The target is an N-acetyltransferase from a Candidatus Bathyarchaeota archaeon, possibly just one domain of the protein. The site is a patch of strands and loops, with a helix at its edge, that mixes hydrophobic and charged side chains.

Target sequence: MCRMITPLAGEVVIKYAEPENLPSIIEINRSELPENYPPSFFMDLLERFPNYFLVAVLAQTGEVVGYVMCRIEVGFPSEGGFSVVRKGHIVSLAVKKQFHGRGVGAILMKSVLDEMIRNSIDESFLEVRISNENAIRLYRKLGYEVVREIPHYYLDGTSGLLMVKKLR

The binder is a 120-residue nanobody, numbered sequentially along its chain rather than by an antibody scheme.

Starting sequence: QVQLQESGGGLVQAGGSLRLSCAASGSDFAMNVMGWYRQAPGKQRELVAHSDSYGETKYADSVKGRFTISRDNAKNTVYLQMNSLKPEDTAVYYCNAYDLDEDNLAVEYWGQGTQVTVSS

Co-folded model of the target and the binder:
């Protein structure tokens, strides 16, 4: 691990996820988000993109309180054109409810975006429920902008927003 | 080692249709981007259409409304439905794909090409 960030007076640290973290990560995903993935999907992302799968842990106990997991893709630039660029897709971000409002999500995102910048990733993107005002506000503060609405993107019929941050 | 195999080219009269296919072998995962370029004699190779694995598409202006790109990610295959063909569509059509290597760097693949000839 190249960096640890302690955003809450030394209480929470950011680390690369390891396989032993997966049961805790999956439980957080299931308890905090309606978008749930099979365990094999988490393992695939950890194996393929280990530098882009981070956990927030309590320094004193090692308890996992949040995660962010991403993949790197080749895709189209948000500004258009026919070239391809390398993109960092924020696949999932979750923080245990009792740790909401303490900046854990922001530090997880800042940490993984720093990793993308260090590896010359051209842009980052994500999908977010149009109704999730708190997440949208967070992403805007991190420099993401809405580029389009995705009608009925989620299984419950809720529309999503595609948000993009240029990194280069 | 990823390989791209085109099929479906041939001779067709103006106004007709053809459907090109391109399958990627040698990868267990869908290519991030797949698509088609074409090259007519004496001209530069030009993009015809691209599709990412989410279904977003890009088309050259000269083919919009006449050509449709589609994908089957499970078969790692891309298709080009070409309708209302014109003699100026005559070219060698090349399958093209992009993905990441093990170091997460972009890698580009090309097929051998398939001839499409549109007679007047």
């Amino acid at each position: 691990m190249c960096r640890m960030i302690t955003p809450l007076a030394g209480e929470v640290v950011i680390k690369y996820a390891e396989p032993e973290n997966l049961p805790s990560i999956i439980e957080i995903n299931r308890s905090e988000l309606p978008e749930n993935y099979p365990p094999s999907f988490f393992m695939d992302l950890l194996e393929r993109f280990p530098n882009y799968f981070l956990v927030a842990v309590l320094a004193q106990t090692g308890e996992v309180v949040g995660y962010v997991m991403c993949r790197i893709e080749v895709g189209f630039p948000s500004e258009g054109g026919f070239s391809v660029v390398r993109k960092g897709h924020i696949v999932s971000l979750a923080v245990k409810k009792q740790f909401h409002g303490r900046g854990v999500g922001a530090i997880l995102m800042k940490s993984v975006l720093d990793e993308m910048i260090r590896n010359s990733i051209d842009e980052s993107f994500l999908e977010v429920r149009i109704s999730n005002e708190n997440a949208i506000r967070l992403y805007r503060k991190l420099g993401y902008e809405v580029v389009r609405e995705i009608p009925h993107y989620y299984l419950d019929g809720t529309s999503g927003l595609l948000m993009v941050k240029k990194l280069r | 080692q990823v390989q791209l195999q085109e099929s479906g080219g041939g001779l067709v009269q103006a106004g007709g249709s053809l459907r090109l296919s391109c399958a990627a072998s040698g990868s267990d995962f869908a290519m991030n981007v797949m698509g088609w370029y074409r090259q007519a004699p004496g001209k530069q190779r030009e993009l015809v259409a691209h599709s990412d694995s989410y279904g977003e598409t890009k088309y050259a202006d000269s083919v919009k409304g006449r050509f449709t790109i589609s994908r089957d990610n499970a078969k790692n295959t891309v298709y080009l439905q070409m309708n209302s063909l014109k003699p100026e569509d005559t070219a060698v059509y090349y399958c093209n794909a992009y993905d990441l290597d093990e170091d997460n760097l972009a890698v580009e693949y090309w097929g051998q090409g398939t001839q499409v000839t549109v007679s007047s």

All structures and binding effects here are inferred by computation, not observed in experiments. Each round edits the reference, meaning the best design so far, and is judged against it. Edits carry forward only when they produce a new reference. Residues belong to the binder unless marked as the target's.

Problem: Consider N32->M in CDR1. Is it predicted to raise, lower or preserve binding to the target?

Solution: It raises predicted binding and becomes the reference. N32 lies against target E73 and V74 and hydrogen-bonds to the V74 backbone, whereas M32 makes no lasting contact. Elsewhere, N104 gains contact with target I72. The hydrogen bond appears dispensable, but the local contacts do not explain the gain.

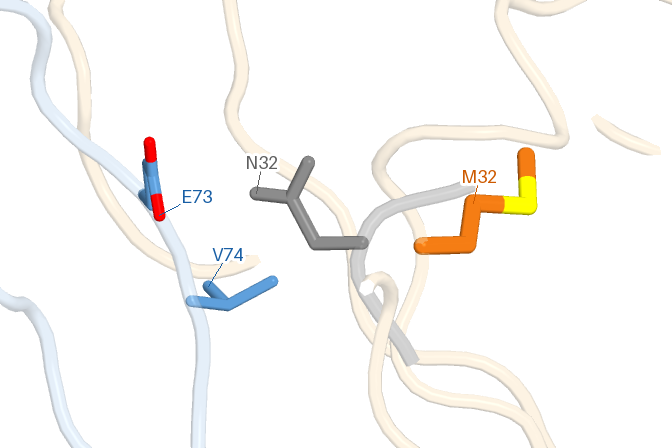
N32->M is shown near target E73 and V74, with the old side chain gray, the new one orange and target residues blue. Throughout, dashed lines are the polar contacts of just the one model drawn; the description keeps to bonds found in a majority of the models.

Problem: How does L100->Y/N104->Y, both in CDR3, affect predicted recognition of the target?

Solution: Predicted recognition suffers greatly, and the reference stands. L100 rests against target I72, E73, V74 and R86. N104 touches target F49 and I72, hydrogen-bonds to target R48 and makes a backbone hydrogen bond to target R86. With both tyrosines, the binder cannot be placed reliably. The rings may be too bulky, though this round cannot separate their effects.

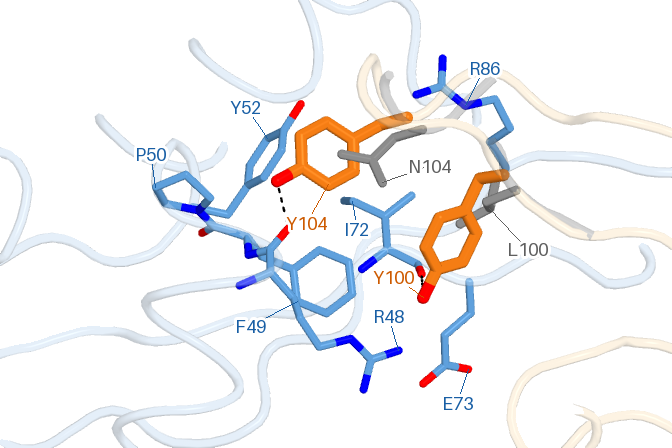
L100->Y/N104->Y is shown among target R48, F49, I72, E73 and R86.

Problem: Identify the impact of E108->Q, in CDR3, on predicted binding strength.

Solution: Predicted strength increases, and Q108 joins M32 in the reference. Neither glutamate nor glutamine here keeps contact with the target, and Y54 loses its hydrogen bond to target H89. Removing a negative charge might help indirectly, but the contacts offer no explanation.

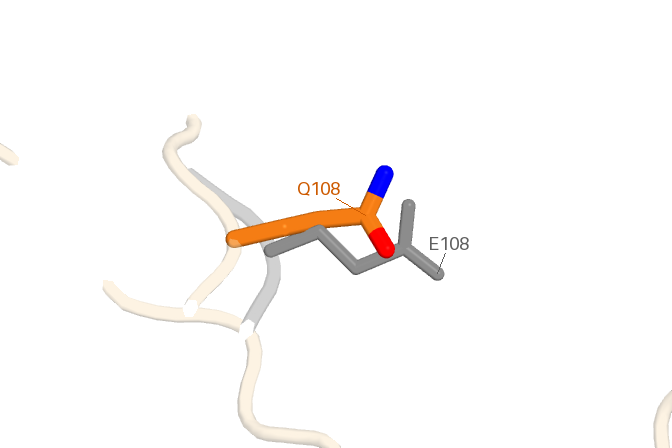
E108->Q is shown with no target residue close enough to draw.

Problem: Suppose someone swaps in L100->F in CDR3. Would that be a predicted upgrade for binding?

Solution: No, it is a large predicted downgrade, and L100 stays. Leucine fits against target I72, E73, V74 and R86, while phenylalanine leaves the binding position uncertain. Since phenylalanine is also hydrophobic, shape is the likely issue: a rigid ring may not fit where a branched chain does. The same could apply to the earlier tyrosine.

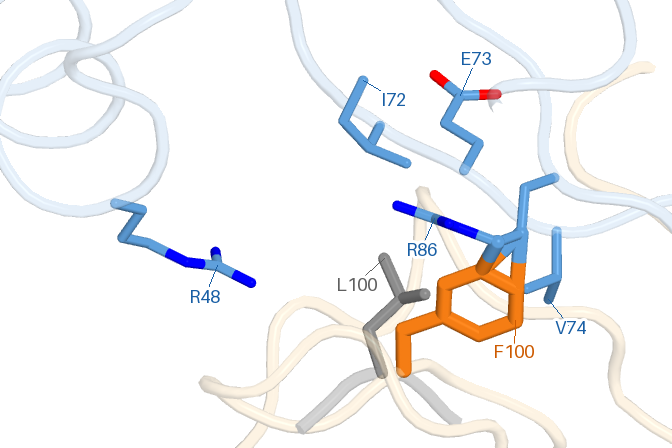
L100->F is shown beside target I72, E73, V74 and R86.

Problem: Consider V33->A/Y54->F, in CDR1 and CDR2 respectively. Does predicted binding rise, fall or hold?

Solution: It falls sharply, and neither edit is kept. V33 meets target V74, F76 and V84, while Y54 lies against target E73 and F125 and hydrogen-bonds to E73. The edited binder has no dependable placement. Alanine removes hydrophobic surface and phenylalanine removes the hydrogen-bonding hydroxyl, so either or both could be responsible.

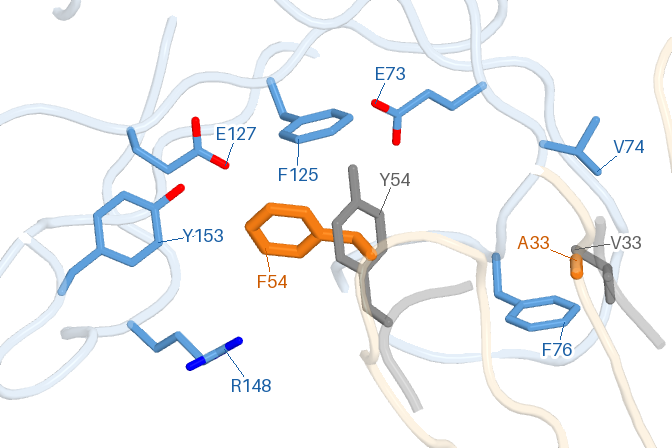
V33->A/Y54->F is shown with target E73, V74, F76 and F125.

Problem: What does D99->E, in CDR3, do to modelled recognition?

Solution: Modelled recognition suffers, so D99 remains. Both residues only graze target V74, and the charge is unchanged. The contacts do not account for the loss, although the longer side chain might disturb the loop next to L100.

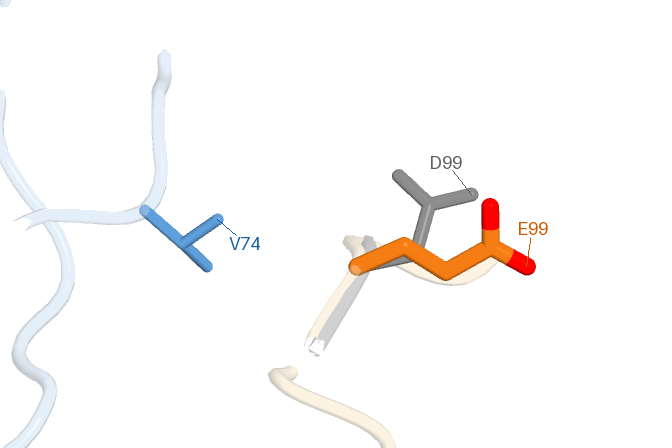
D99->E is shown near target V74.

Problem: Identify the impact of M32->K/Q108->E, in CDR1 and CDR3, on expected binding strength.

Solution: Expected strength decreases greatly, and the reference is unchanged. K32 reaches target V74, which M32 does not, while position 108 stays out of contact. Restoring E108 undoes an earlier gain and probably contributes. A charged lysine beside hydrophobic valine may also cost something, but its share is unknown.

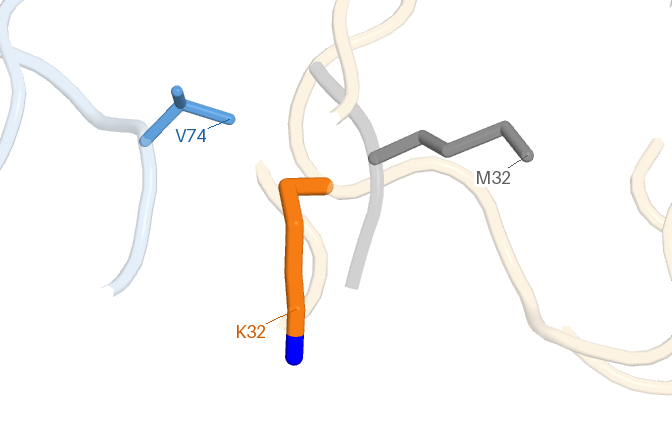
M32->K is shown next to target V74.

Problem: Suppose V33->L goes into CDR1. Is that an upgrade for predicted binding?

Solution: No, it is a predicted downgrade, and V33 stays. Leucine still meets target F76 and V84 but loses valine's contact with target V74. Compact, beta-branched valine seems to match this hydrophobic patch better, which is also consistent with the poor result of the pair containing alanine.

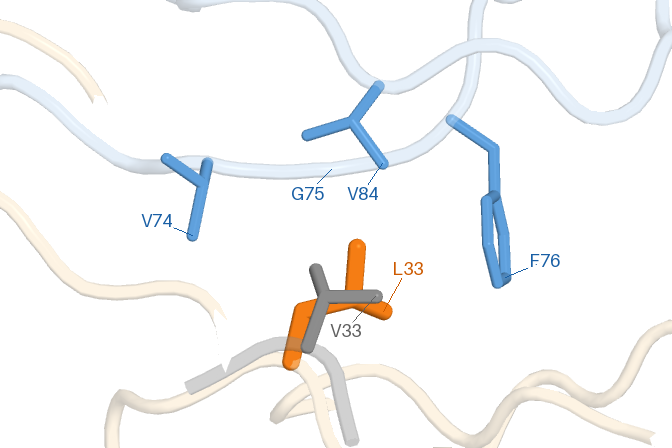
V33->L is shown among target V74, G75, F76 and V84.

Problem: Consider D52->S in CDR2. Does it raise, lower or preserve computed binding?

Solution: It lowers computed binding and is dropped. Aspartate and serine both touch target F76, so no lost contact explains the result. Aspartate's particular size and carboxylate position may help hold CDR2 in shape beside that ring.

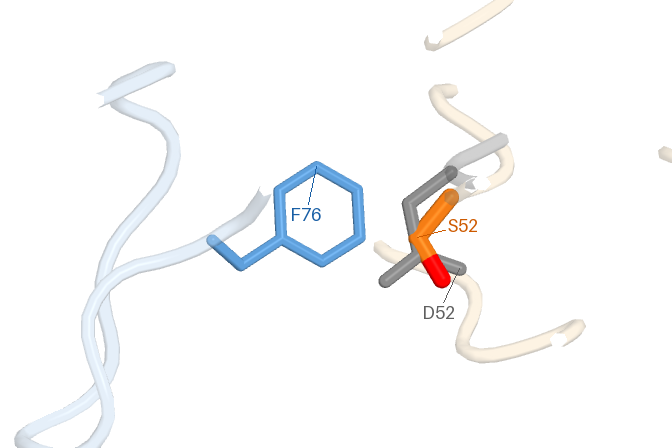
D52->S is shown against target F76.

Problem: How does predicted recognition respond to E56->K in CDR2?

Solution: Predicted recognition suffers, and E56 is retained. Either side chain lies against target F76, and with the edit K58 also reaches target G81. Charge reversal is a plausible cause, since E56 forms a salt bridge with target R148 in the starting design. That bridge is not evident in the reference, however, so the explanation is tentative.

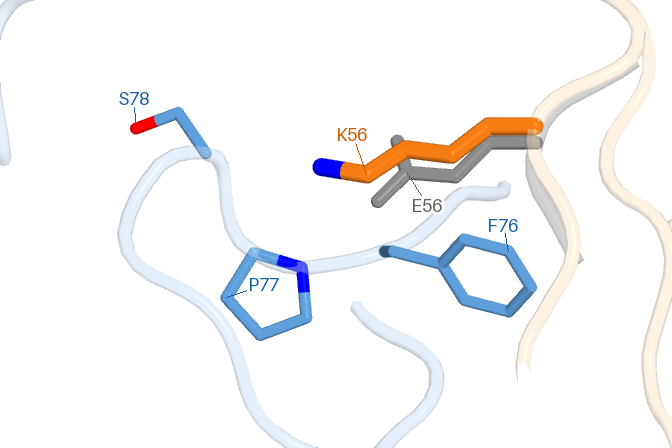
E56->K is shown near target F76, P77 and S78.

Problem: Identify the effect of Y98->Q, in CDR3, on modelled binding strength.

Solution: Modelled strength decreases, so Y98 stays. Both residues contact target V84. A broad aromatic ring probably covers this hydrophobic side chain better than a flexible, polar amide can.

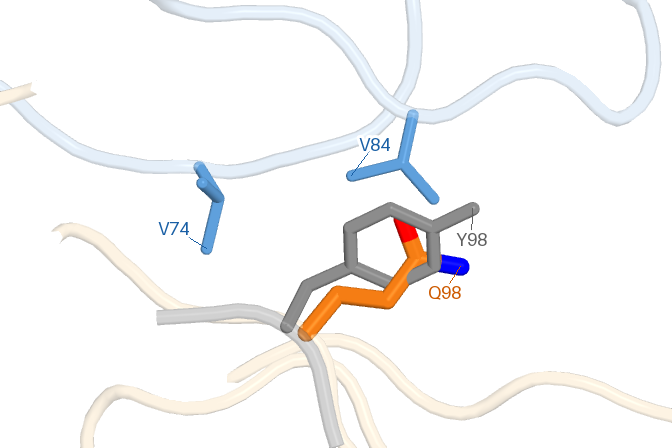
Y98->Q is shown beside target V74 and V84.

Problem: Suppose the edit is D52->E in CDR2. Would predicted binding get an upgrade?

Solution: No, it gets a large predicted downgrade, and D52 remains. Glutamate keeps the contact with target F76 and adds a hydrogen bond to its backbone, while K58 gains contact with target G81. These additions do not explain a loss. With serine also worse, the position seems to need aspartate's geometry as well as, or more than, its charge.

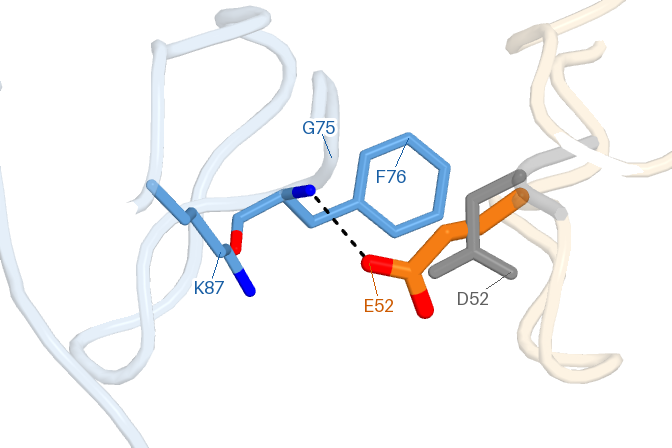
D52->E is shown with target G75, F76 and K87.

Problem: Consider E102->Y in CDR3. Is binding expected to rise, fall or hold?

Solution: Predicted binding holds about level, and the reference keeps E102. Glutamate has no persistent target contact, and tyrosine merely brushes target R48. Tolerating so different a side chain suggests that this position is peripheral.

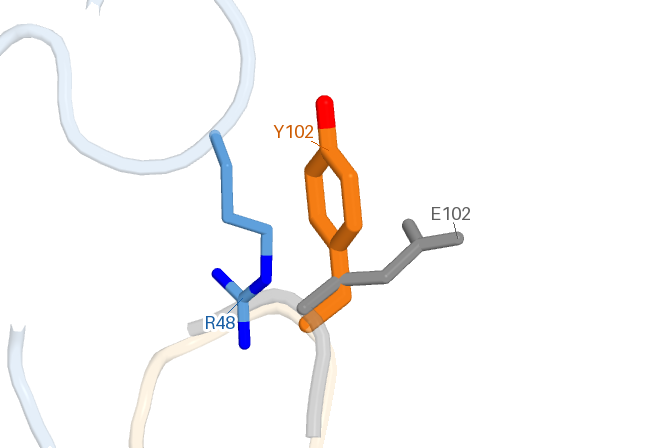
E102->Y is shown near target R48.

Problem: What is the predicted effect of D99->E/L105->Y, both in CDR3, on recognition?

Solution: Predicted recognition suffers, and both edits are dropped. Position 99 still only skims target V74, while Y105 turns leucine's faint touch on target R86 into a fuller contact. Aromatic rings often pair well with arginine, but this one does not offset D99->E, which is unfavorable alone. The tyrosine's own effect is unresolved.

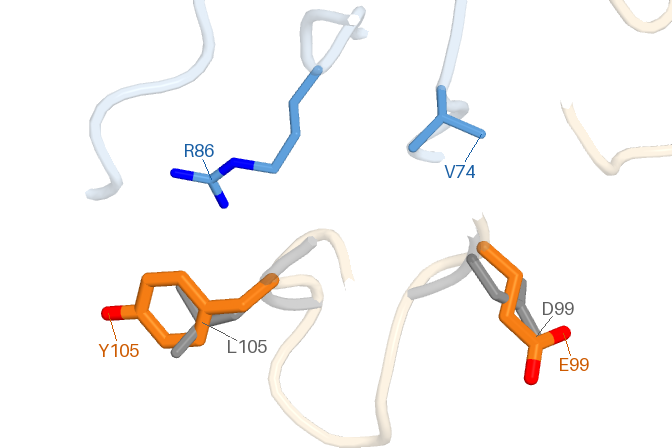
D99->E/L105->Y is shown with target V74 and R86.

Problem: Identify the impact of K58->I, in CDR2, on computed binding strength.

Solution: Computed strength decreases, and K58 stays. Both side chains touch target F76 and F82, so the contact partners do not explain the difference. Lysine's long, flexible chain may lie along the rings while its amine reaches solvent or backbone oxygens, a combination isoleucine cannot offer.

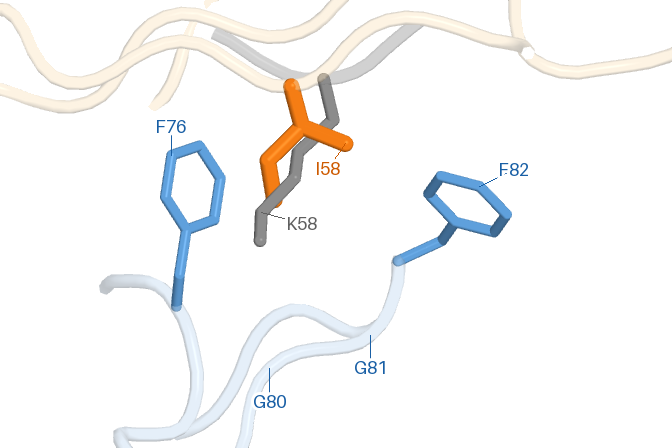
K58->I is shown among target F76, G80, G81 and F82.

Problem: Suppose someone introduces Y54->W/L105->Y, in CDR2 and CDR3. Is that a predicted upgrade?

Solution: No, it is a predicted downgrade, and the reference stands. W54 keeps the hydrogen bond to target E73 and the contact with target F125, but leans on target H89 instead of E73. Y105 again meets target R86, and L100 loses contact with target E73. Looser packing around E73 may matter, though neither edit is tested alone.

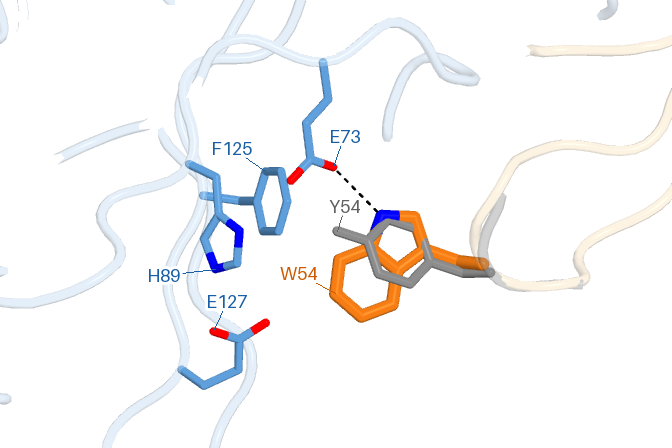
Y54->W is shown beside target E73, H89, F125 and E127.

Problem: Consider S51->T/A106->M, in CDR2 and CDR3. Does the pair raise, lower or preserve predicted binding?

Solution: It raises predicted binding, and both edits enter the reference. Position 51 has only marginal contact with target F76 before and after. A106 touches target R86, whereas M106 extends across target V74, V84 and V85. A flexible hydrophobic chain suits those valines and could explain the gain, but a contribution from T51 cannot be excluded.

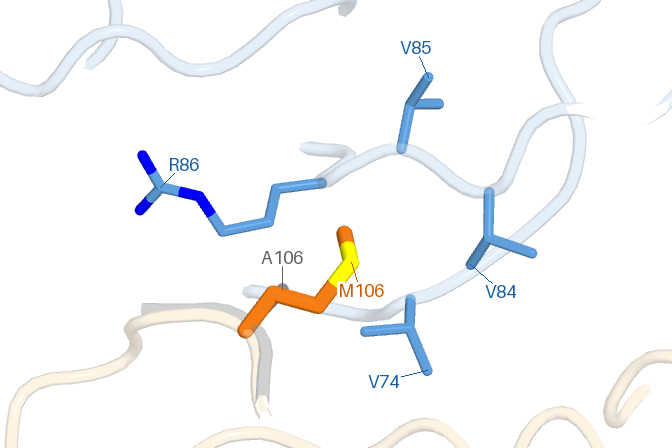
A106->M is shown with target V74, V84, V85 and R86.

Problem: How does N104->Y, in CDR3, change modelled recognition of the target?

Solution: Modelled recognition suffers, so N104 stays. Tyrosine preserves asparagine's contact with target F49 and its backbone hydrogen bond to target R86. It also reaches target Y52 and I72 and hydrogen-bonds to the backbone of target R48. These extra contacts leave the loss unexplained, though accommodating the ring may strain the loop.

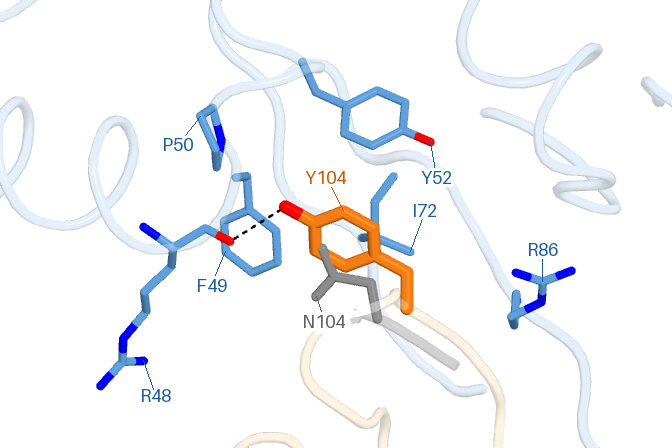
N104->Y is shown among target R48, F49, Y52, I72 and R86.

The best design overall carries N32->M/S51->T/A106->M/E108->Q. Its predicted binding is far better than that of the start, and its interface is modelled with confidence.

Final sequence: QVQLQESGGGLVQAGGSLRLSCAASGSDFAMMVMGWYRQAPGKQRELVAHTDSYGETKYADSVKGRFTISRDNAKNTVYLQMNSLKPEDTAVYYCNAYDLDEDNLMVQYWGQGTQVTVSS

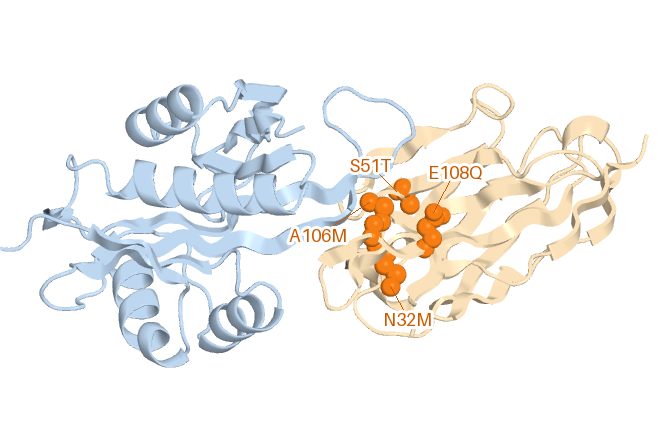
The whole final complex is shown with the target pale blue, the binder pale orange and the side chains that differ from the start as orange spheres.

The predictions favor close hydrophobic coverage of target V74, F76 and V84. Compact V33 touches all of them, aromatic Y98 covers target V84, and flexible M106 spans target V74, V84 and V85. Branched, aliphatic L100 fits against target I72, E73, V74 and R86. Around target F76, the preferred residues are short, acidic D52, acidic E56 and long, basic K58, accompanied by H50. Framework L47 joins K58 against target F82.

Polar contacts border this core. Y54 supplies a ring for target F125 and a hydrogen bond for target E73, which M31 also touches. Small, polar N104 meets target F49 and makes a backbone hydrogen bond to target R86. In the final model, D28 forms a salt bridge with target R48, and H50 and K58 hydrogen-bond to the backbone of target F82 and G81, respectively. Away from direct contact, M32 and neutral Q108 are favored, while position 102 appears tolerant.

The predictions argue most strongly against an aromatic ring at 100 and glutamate at 52. They also disfavor leucine at 33, serine at 52, lysine at 56, isoleucine at 58, glutamine at 98, glutamate at 99 and tyrosine at 104. On this target, they appear to reward a well-fitting side chain more than one that simply adds contacts.